Mutations in an antibody Fv against a Gleimia phosphotransferase EIIB

The binder covered a surface of the target where strands bearing charged side chains ran beside a partly hydrophobic C-terminal helix, with loops along the edge. The target was the EIIB component of a phosphotransferase system from Gleimia, possibly a single domain of the protein, and the binder was an antibody Fv. None of these antibodies was made or assayed, so every structure and binding effect here is a prediction.

Target sequence: MLKKEQVQQLIEALGGSDNIEAVEPCITRLRFEIIDPAKVDVAKLRQPLCYGATVLGKAVQVIVGPEAEILLDDFVEQLG

Starting design: VH: EVKLVESGGDLVKPGGSLKLSCAASGFTKSHGYMSWVRQTPDKRLEWVATINRSGDRTYYPDSVKGRFTISRDNAKNTLYLQMSSLKSEDTAMYYCARGTPYSPFIPAYWGQGTTVTVSS VL: DIELTQSPSSLTVTAGEKVTMSCKSSQSLFDSENGIDYLTWYQQKPGQPPKLLIYWASRRVSGVPDRFTGSGSGRDFTLTISSVQAEDLAVYYCQNSVNNTITFGAGTKLELK

Here is the predicted structure of the unmutated complex.
Amino acid sequence: MLKKEQVQQLIEALGGSDNIEAVEPCITRLRFEIIDPAKVDVAKLRQPLCYGATVLGKAVQVIVGPEAEILLDDFVEQLG
Amino acid sequence: EVKLVESGGDLVKPGGSLKLSCAASGFTKSHGYMSWVRQTPDKRLEWVATINRSGDRTYYPDSVKGRFTISRDNAKNTLYLQMSSLKSEDTAMYYCARGTPYSPFIPAYWGQGTTVTVSS
Amino acid sequence: DIELTQSPSSLTVTAGEKVTMSCKSSQSLFDSENGIDYLTWYQQKPGQPPKLLIYWASRRVSGVPDRFTGSGSGRDFTLTISSVQAEDLAVYYCQNSVNNTITFGAGTKLELK
Repeated sequence: MLKKEQVQQLIEALGGSDNIEAVEPCITRLRFEIIDPAKVDVAKLRQPLCYGATVLGKAVQVIVGPEAEILLDDFVEQLG
Repeated sequence: EVKLVESGGDLVKPGGSLKLSCAASGFTKSHGYMSWVRQTPDKRLEWVATINRSGDRTYYPDSVKGRFTISRDNAKNTLYLQMSSLKSEDTAMYYCARGTPYSPFIPAYWGQGTTVTVSS
Repeated sequence: DIELTQSPSSLTVTAGEKVTMSCKSSQSLFDSENGIDYLTWYQQKPGQPPKLLIYWASRRVSGVPDRFTGSGSGRDFTLTISSVQAEDLAVYYCQNSVNNTITFGAGTKLELK
């Protein structure tokens, strides 16, 4: 899966760009602050899209692997 | 295109109060975290307050905590700063600014500012 | 509180010259958990608000010319302008954003001969 397609699908699974308040990398993870947790499609946050996710209220961490900082560049571009 | 316009700056006496407004336009999404940052006459930049998108979290430096209150009305796309117990060191140009989703505490889009003068 | 010390306070240069300015922090701005240095650079031209140039020490905002380069880590950071142009005349500020706080350096004023 292309990195741009992976990021697009991650944004959709997180409820769209309007549902993401913040994002930052952490080693193999991307840490998201979410506005409405009910819009998060947790079932999609697994292989093949990502290795998994941890959801705690408005905090969502997604395991994307060792290139998390590189994927963040595509997030920055797509989130605006 | 994002546009931020501050208003409400005025001349006030020490101990006085003032409410600043920031009208935001050109953005229906990614309002994100918003901040007030002031520039004093000696050109130093000082952080004043930050609020998240929903308005349920606010952040202040110790210098203004307890005297200033940041708030927002998302239906009106307006940010506010209620200032009380004003001191001469609060004299500055006050900027409204918006962060980005990847760096909420990095003011990325700034207005033109409104001037507050606190003088006896 | 984190204190940022910028040097020099002012520079006077000829167009086309390379310019280097420093921002030093009283504490490390590096977060080992996420690998980010929380250091930002702004440009402020006379009569204008600050404009964001570089975040996370070295990442250029879209639309910022390639001649602007941020570098450094931990406590020591540098902004370099590889070939100064007339429109680069401004005051440059560094900013920390560690632990949901914001502090600014005092600025470096860049002037043309």

Residues were numbered sequentially along each chain, not by a standard antibody scheme. Each step mutated the best design so far, called the baseline, and was compared with it.

Step 1. Heavy-chain Y102I replaced a CDR-H3 tyrosine that lay against V76 in the target's helix. The mutation was predicted to stabilize the complex and entered the baseline. Isoleucine kept the V76 contact, so a compact aliphatic group may have suited this patch better than a ring. Elsewhere, heavy-chain R53 gained a salt bridge to target D18 and heavy-chain S54 a backbone hydrogen bond to target E21, while heavy-chain P104 lost contact with target A22.

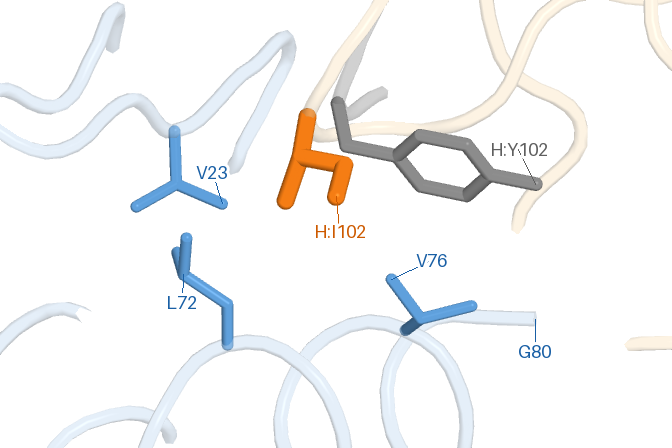
Heavy-chain Y102I with target V23, L72, V76 and G80; close-ups show the old side chain in gray, the new one in orange and target residues in blue. These views use one predicted model apiece and draw its polar contacts as dashes; some don't hold up in repeat predictions, and the text doesn't count them.

Step 2. Light-chain E33K and Y38E changed two CDR-L1 residues: the glutamate had formed a salt bridge with target R31, and the tyrosine a hydrogen bond with target E24. The pair was predicted to destabilize the complex and was dropped. The lysine only grazed target P25, C26 and R31, and the new glutamate found no lasting partner. Each mutation put a charge near a like charge, a plausible cost, though their shares could not be separated.

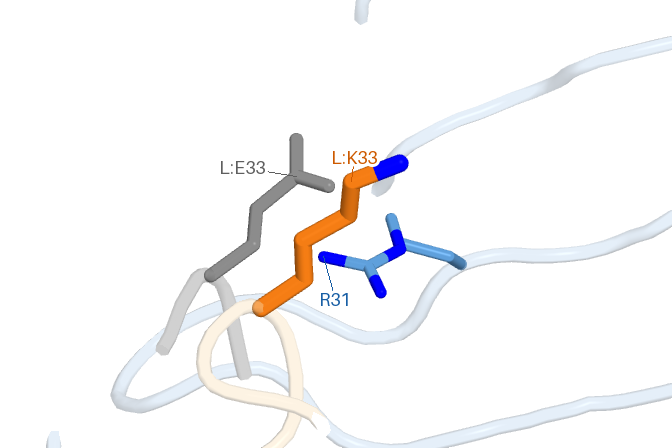
Light-chain E33K with target R31.

Step 3. Light-chain Y38L changed only the tyrosine bonded to target E24. The prediction was a strongly destabilized complex, so the baseline stood. No reliable binding arrangement emerged. Leucine cannot hydrogen-bond to a carboxylate, which suggested that the tyrosine's hydroxyl and reach mattered.

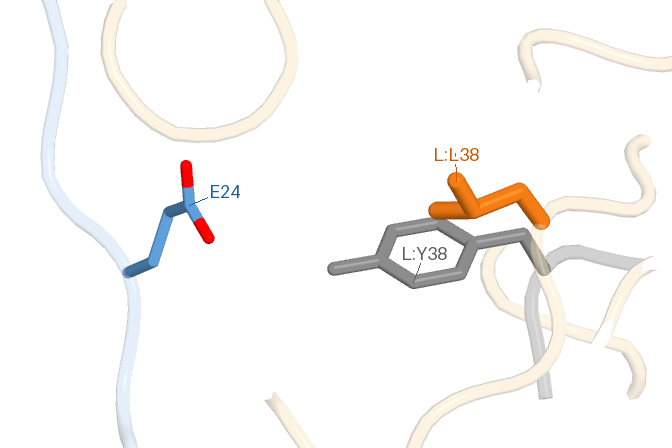
Light-chain Y38L with target E24.

Step 4. Heavy-chain I102Y restored the tyrosine beside target V76, while light-chain I36Y replaced a CDR-L1 isoleucine resting on target P25. Together they were predicted to destabilize the complex and were discarded. The binder's placement was uncertain. Undoing step 1 probably contributed, leaving the effect of the light-chain mutation unknown.

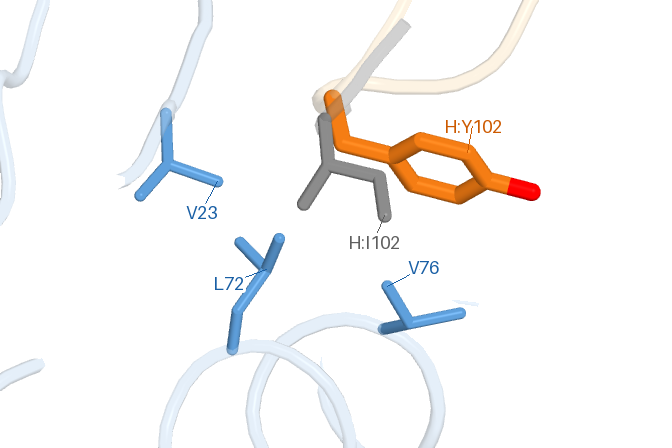
Heavy-chain I102Y with target V23, L72 and V76.

Step 5. Heavy-chain I102L and light-chain N34W altered residues that touched target V76 and C26, respectively. A large destabilization was predicted, and neither was kept. The model gave no dependable pose to inspect. Tryptophan may have been too bulky for CDR-L1, or leucine's different branching may have fitted the helix poorly.

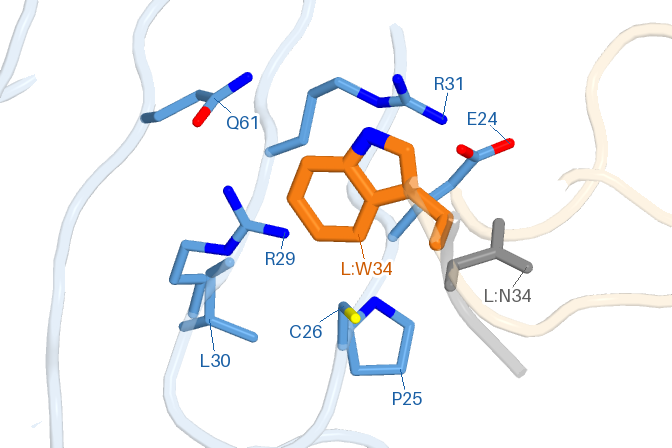
Light-chain N34W with target E24, P25, C26, R29, L30, R31 and Q61.

Step 6. Heavy-chain R98S replaced a CDR-H3 arginine hydrogen-bonded to the backbone of target G80, and light-chain R59Y replaced a CDR-L2 arginine paired with target D73. This variant was predicted to destabilize the complex greatly and was set aside. Its contacts could not be trusted. Losing positive charge against an acidic surface was a likely cause, but neither mutation was isolated.

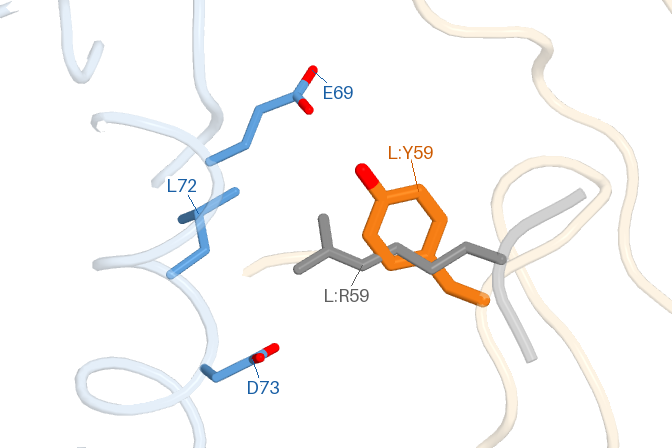
Light-chain R59Y with target E69, L72 and D73.

Step 7. Heavy-chain S54R changed a CDR-H2 serine whose backbone and side chain both bonded to target E21; light-chain N34G removed the side chain touching target C26. The complex was predicted to be much less stable, and the baseline remained. No convincing pose was found. Arginine may have been too long to reproduce the serine's bond, and glycine may have loosened CDR-L1.

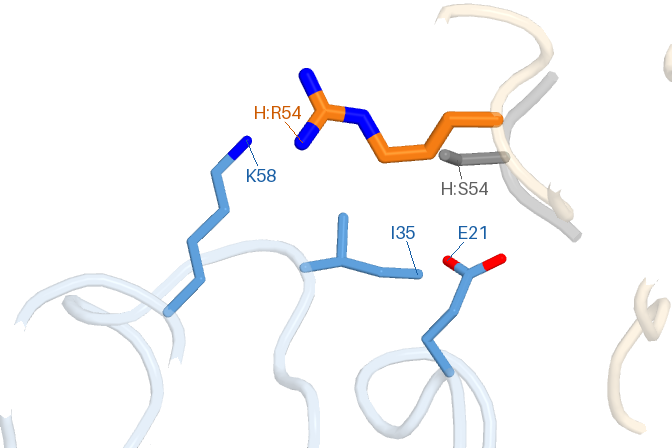
Heavy-chain S54R with target E21, I35 and K58.

Step 8. Heavy-chain R53Q was combined with light-chain R59H. The former arginine, in CDR-H2, had formed a salt bridge with target D18, hydrogen-bonded to its backbone, touched target I35 and bonded through its own backbone to target E21; the latter had paired with target D73. The mutations were predicted to destabilize the complex sharply and were not retained. Without a reliable pose the cause stayed open, although the loss of light-chain R59 was shared with step 6.

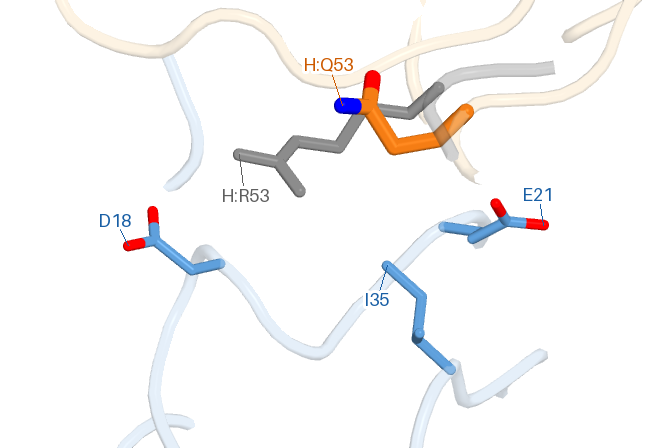
Heavy-chain R53Q with target D18, E21 and I35.

Step 9. Heavy-chain K29L replaced a CDR-H1 lysine that only brushed target S17 and D18. It was predicted to destabilize the complex severely, so lysine stayed. The variant had no well-defined pose, and the lysine's faint contacts did not explain so large an effect. Its charge or its influence on loop shape may have mattered.

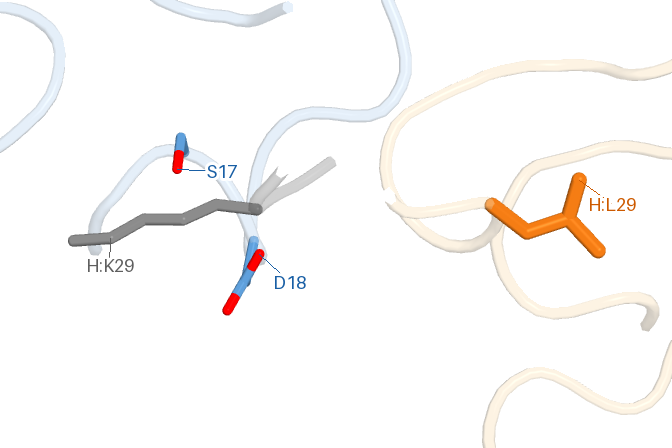
Heavy-chain K29L, with the variant laid onto the earlier design's pose beside target S17 and D18.

Step 10. Heavy-chain P101I changed a CDR-H3 proline that touched target L79 and shared a backbone hydrogen bond with target V23. The mutation was predicted to stabilize the complex greatly and joined the baseline. Isoleucine packed against target I20, A22, V23, F75, V76, L79 and G80, kept the V23 bond and added a backbone bond to G80. It probably filled the hydrophobic pocket between strand and helix while supplying the backbone NH that proline lacks. Heavy-chain K29 and P104 also gained contacts with target L79 and A22, respectively, and light-chain R59 formed a salt bridge with target E69.

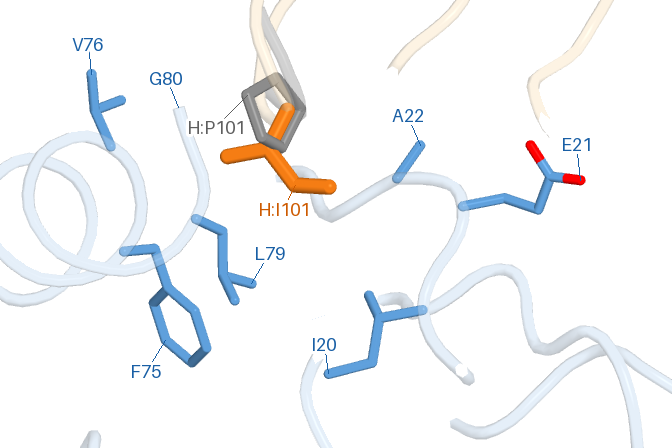
Heavy-chain P101I with target I20, E21, A22, F75, V76, L79 and G80.

Step 11. Heavy-chain R53G removed the arginine that paired with target D18 and bonded to the target backbone at S17 and D18, while heavy-chain I101V shortened the residue in the pocket. Predicted to stabilize the complex, both were carried forward. Glycine kept only the backbone bond to target E21. Valine retained its backbone bonds but no longer packed against target I20 or G80, and heavy-chain K29 now bonded to the I20 backbone. Removing the arginine may have made room for that lysine, though neither mutation could be credited alone.

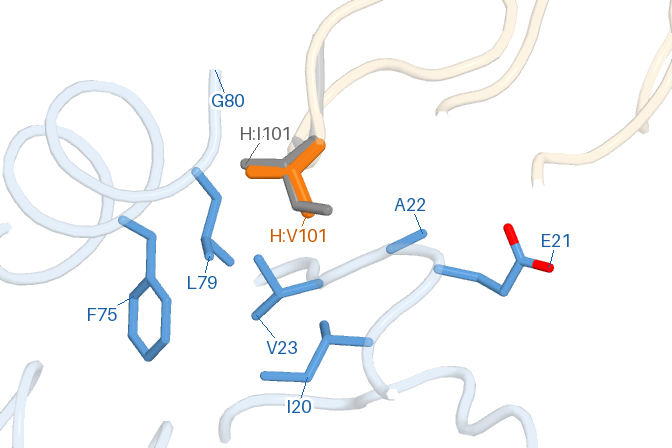
Heavy-chain I101V with target I20, E21, A22, V23, F75, L79 and G80.

Step 12. Heavy-chain V101F changed the valine lodged among target A22, V23, F75, V76 and L79, and light-chain N34Y changed the asparagine against target C26. The predicted result was a far less stable complex, and both were dropped. The binder could not be placed with confidence. A ring may have overfilled the pocket, but every variant lacking light-chain N34 had also fared badly.

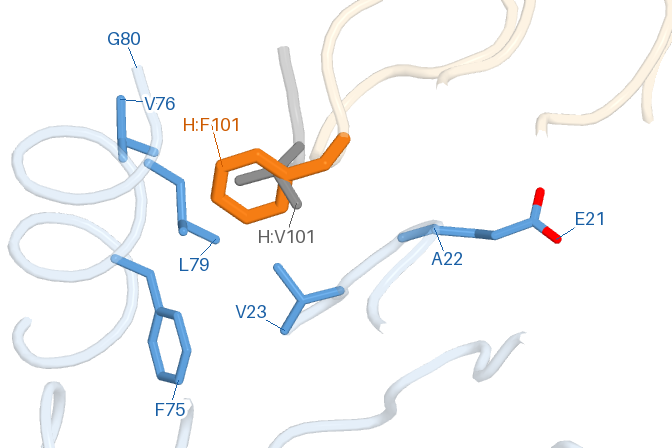
Heavy-chain V101F with target E21, A22, V23, F75, V76, L79 and G80.

Step 13. Heavy-chain G53S changed the glycine whose backbone bonded to target E21, and light-chain Y38W changed the tyrosine bonded to target E24. They were predicted to destabilize the complex strongly, leaving the baseline unchanged. Serine added a side-chain bond to E21, but heavy-chain N52 lost its hold on that residue, and heavy-chain Y33 stopped packing against target E33. Tryptophan made no stable contact, although light-chain N34 picked up a bond to E24. Losing the tyrosine was a likely cost, given step 3, but serine may have contributed.

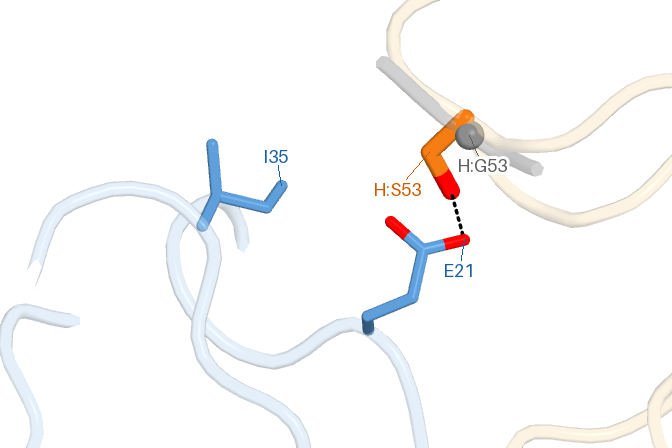
Heavy-chain G53S with target E21 and I35.

Step 14. Heavy-chain S30F replaced a CDR-H1 serine in marginal contact with target D18. Predicted stability was essentially unchanged, and the mutation was not adopted. Phenylalanine made no persistent contact with the target, suggesting that this position lay outside the useful interface.

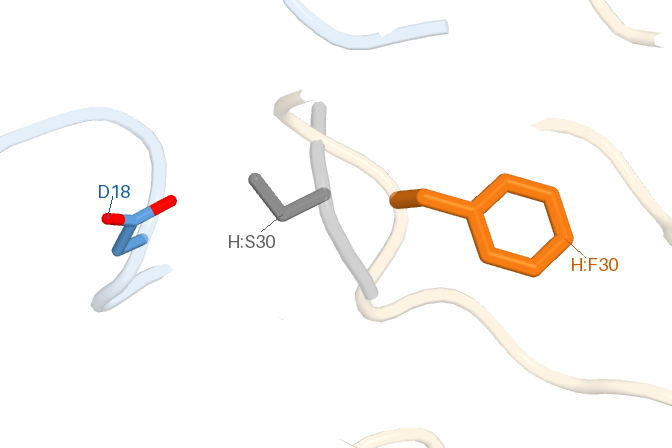
Heavy-chain S30F with target D18.

Step 15. Heavy-chain H31N replaced a CDR-H1 histidine with no regular target contact, and heavy-chain V101I lengthened the valine in the pocket. The pair was predicted to stabilize the complex and became the baseline. Asparagine lay against target D18 and hydrogen-bonded to its backbone, while isoleucine again reached target I20. Heavy-chain K29 gained a bond to the backbone of target S17, and light-chain N34 one to target E24. Fuller packing and better polar pairing could both have helped; neither mutation was isolated on this baseline.

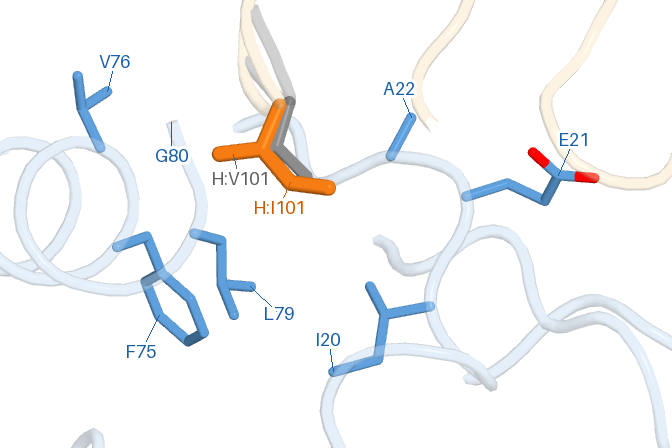
Heavy-chain V101I with target I20, E21, A22, F75, V76, L79 and G80.

The design from step 15 was the best overall, with a confidently modelled interface and a complex predicted to be far more stable than the starting one. It carried heavy-chain H31N, R53G, P101I and Y102I, with the light chain unchanged.

Final design: VH: EVKLVESGGDLVKPGGSLKLSCAASGFTKSNGYMSWVRQTPDKRLEWVATINGSGDRTYYPDSVKGRFTISRDNAKNTLYLQMSSLKSEDTAMYYCARGTIISPFIPAYWGQGTTVTVSS VL: DIELTQSPSSLTVTAGEKVTMSCKSSQSLFDSENGIDYLTWYQQKPGQPPKLLIYWASRRVSGVPDRFTGSGSGRDFTLTISSVQAEDLAVYYCQNSVNNTITFGAGTKLELK

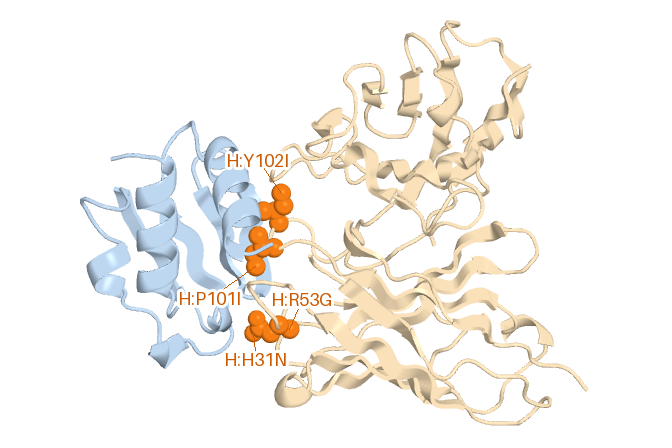
The whole final complex, with the target in pale blue, the binder in pale orange and side chains that differ from the start as orange spheres.

Against this target, the predictions favored branched aliphatic side chains in CDR-H3. Heavy-chain position 101 suited isoleucine or valine, filling the pocket around target A22, V23, F75, V76 and L79 while its backbone bonded to V23 and G80. Heavy-chain I102 covered the neighboring target L72 and V76.

Around that core, the favored design offered hydrogen bonds and complementary charges. Heavy-chain K29 and N31 engaged the target backbone at S17, D18 and I20; heavy-chain N52, G53 and S54 held target E21; heavy-chain Y33 and R57 met target E33; and heavy-chain D56 paired with target K58. Light-chain Y38 and N34 bonded to target E24, light-chain E33 paired with target R31, and light-chain R59 with target E69. Light-chain I36 and W56 added hydrophobic cover over target P25.

The predictions argued most directly against leucine in place of heavy-chain K29 or light-chain Y38, and against proline at heavy-chain 101 or tyrosine at 102. Paired mutations also suggested avoiding an aromatic ring at heavy-chain 101, like charges facing target E24 and R31, and replacements of light-chain N34 or R59, although those effects were never isolated.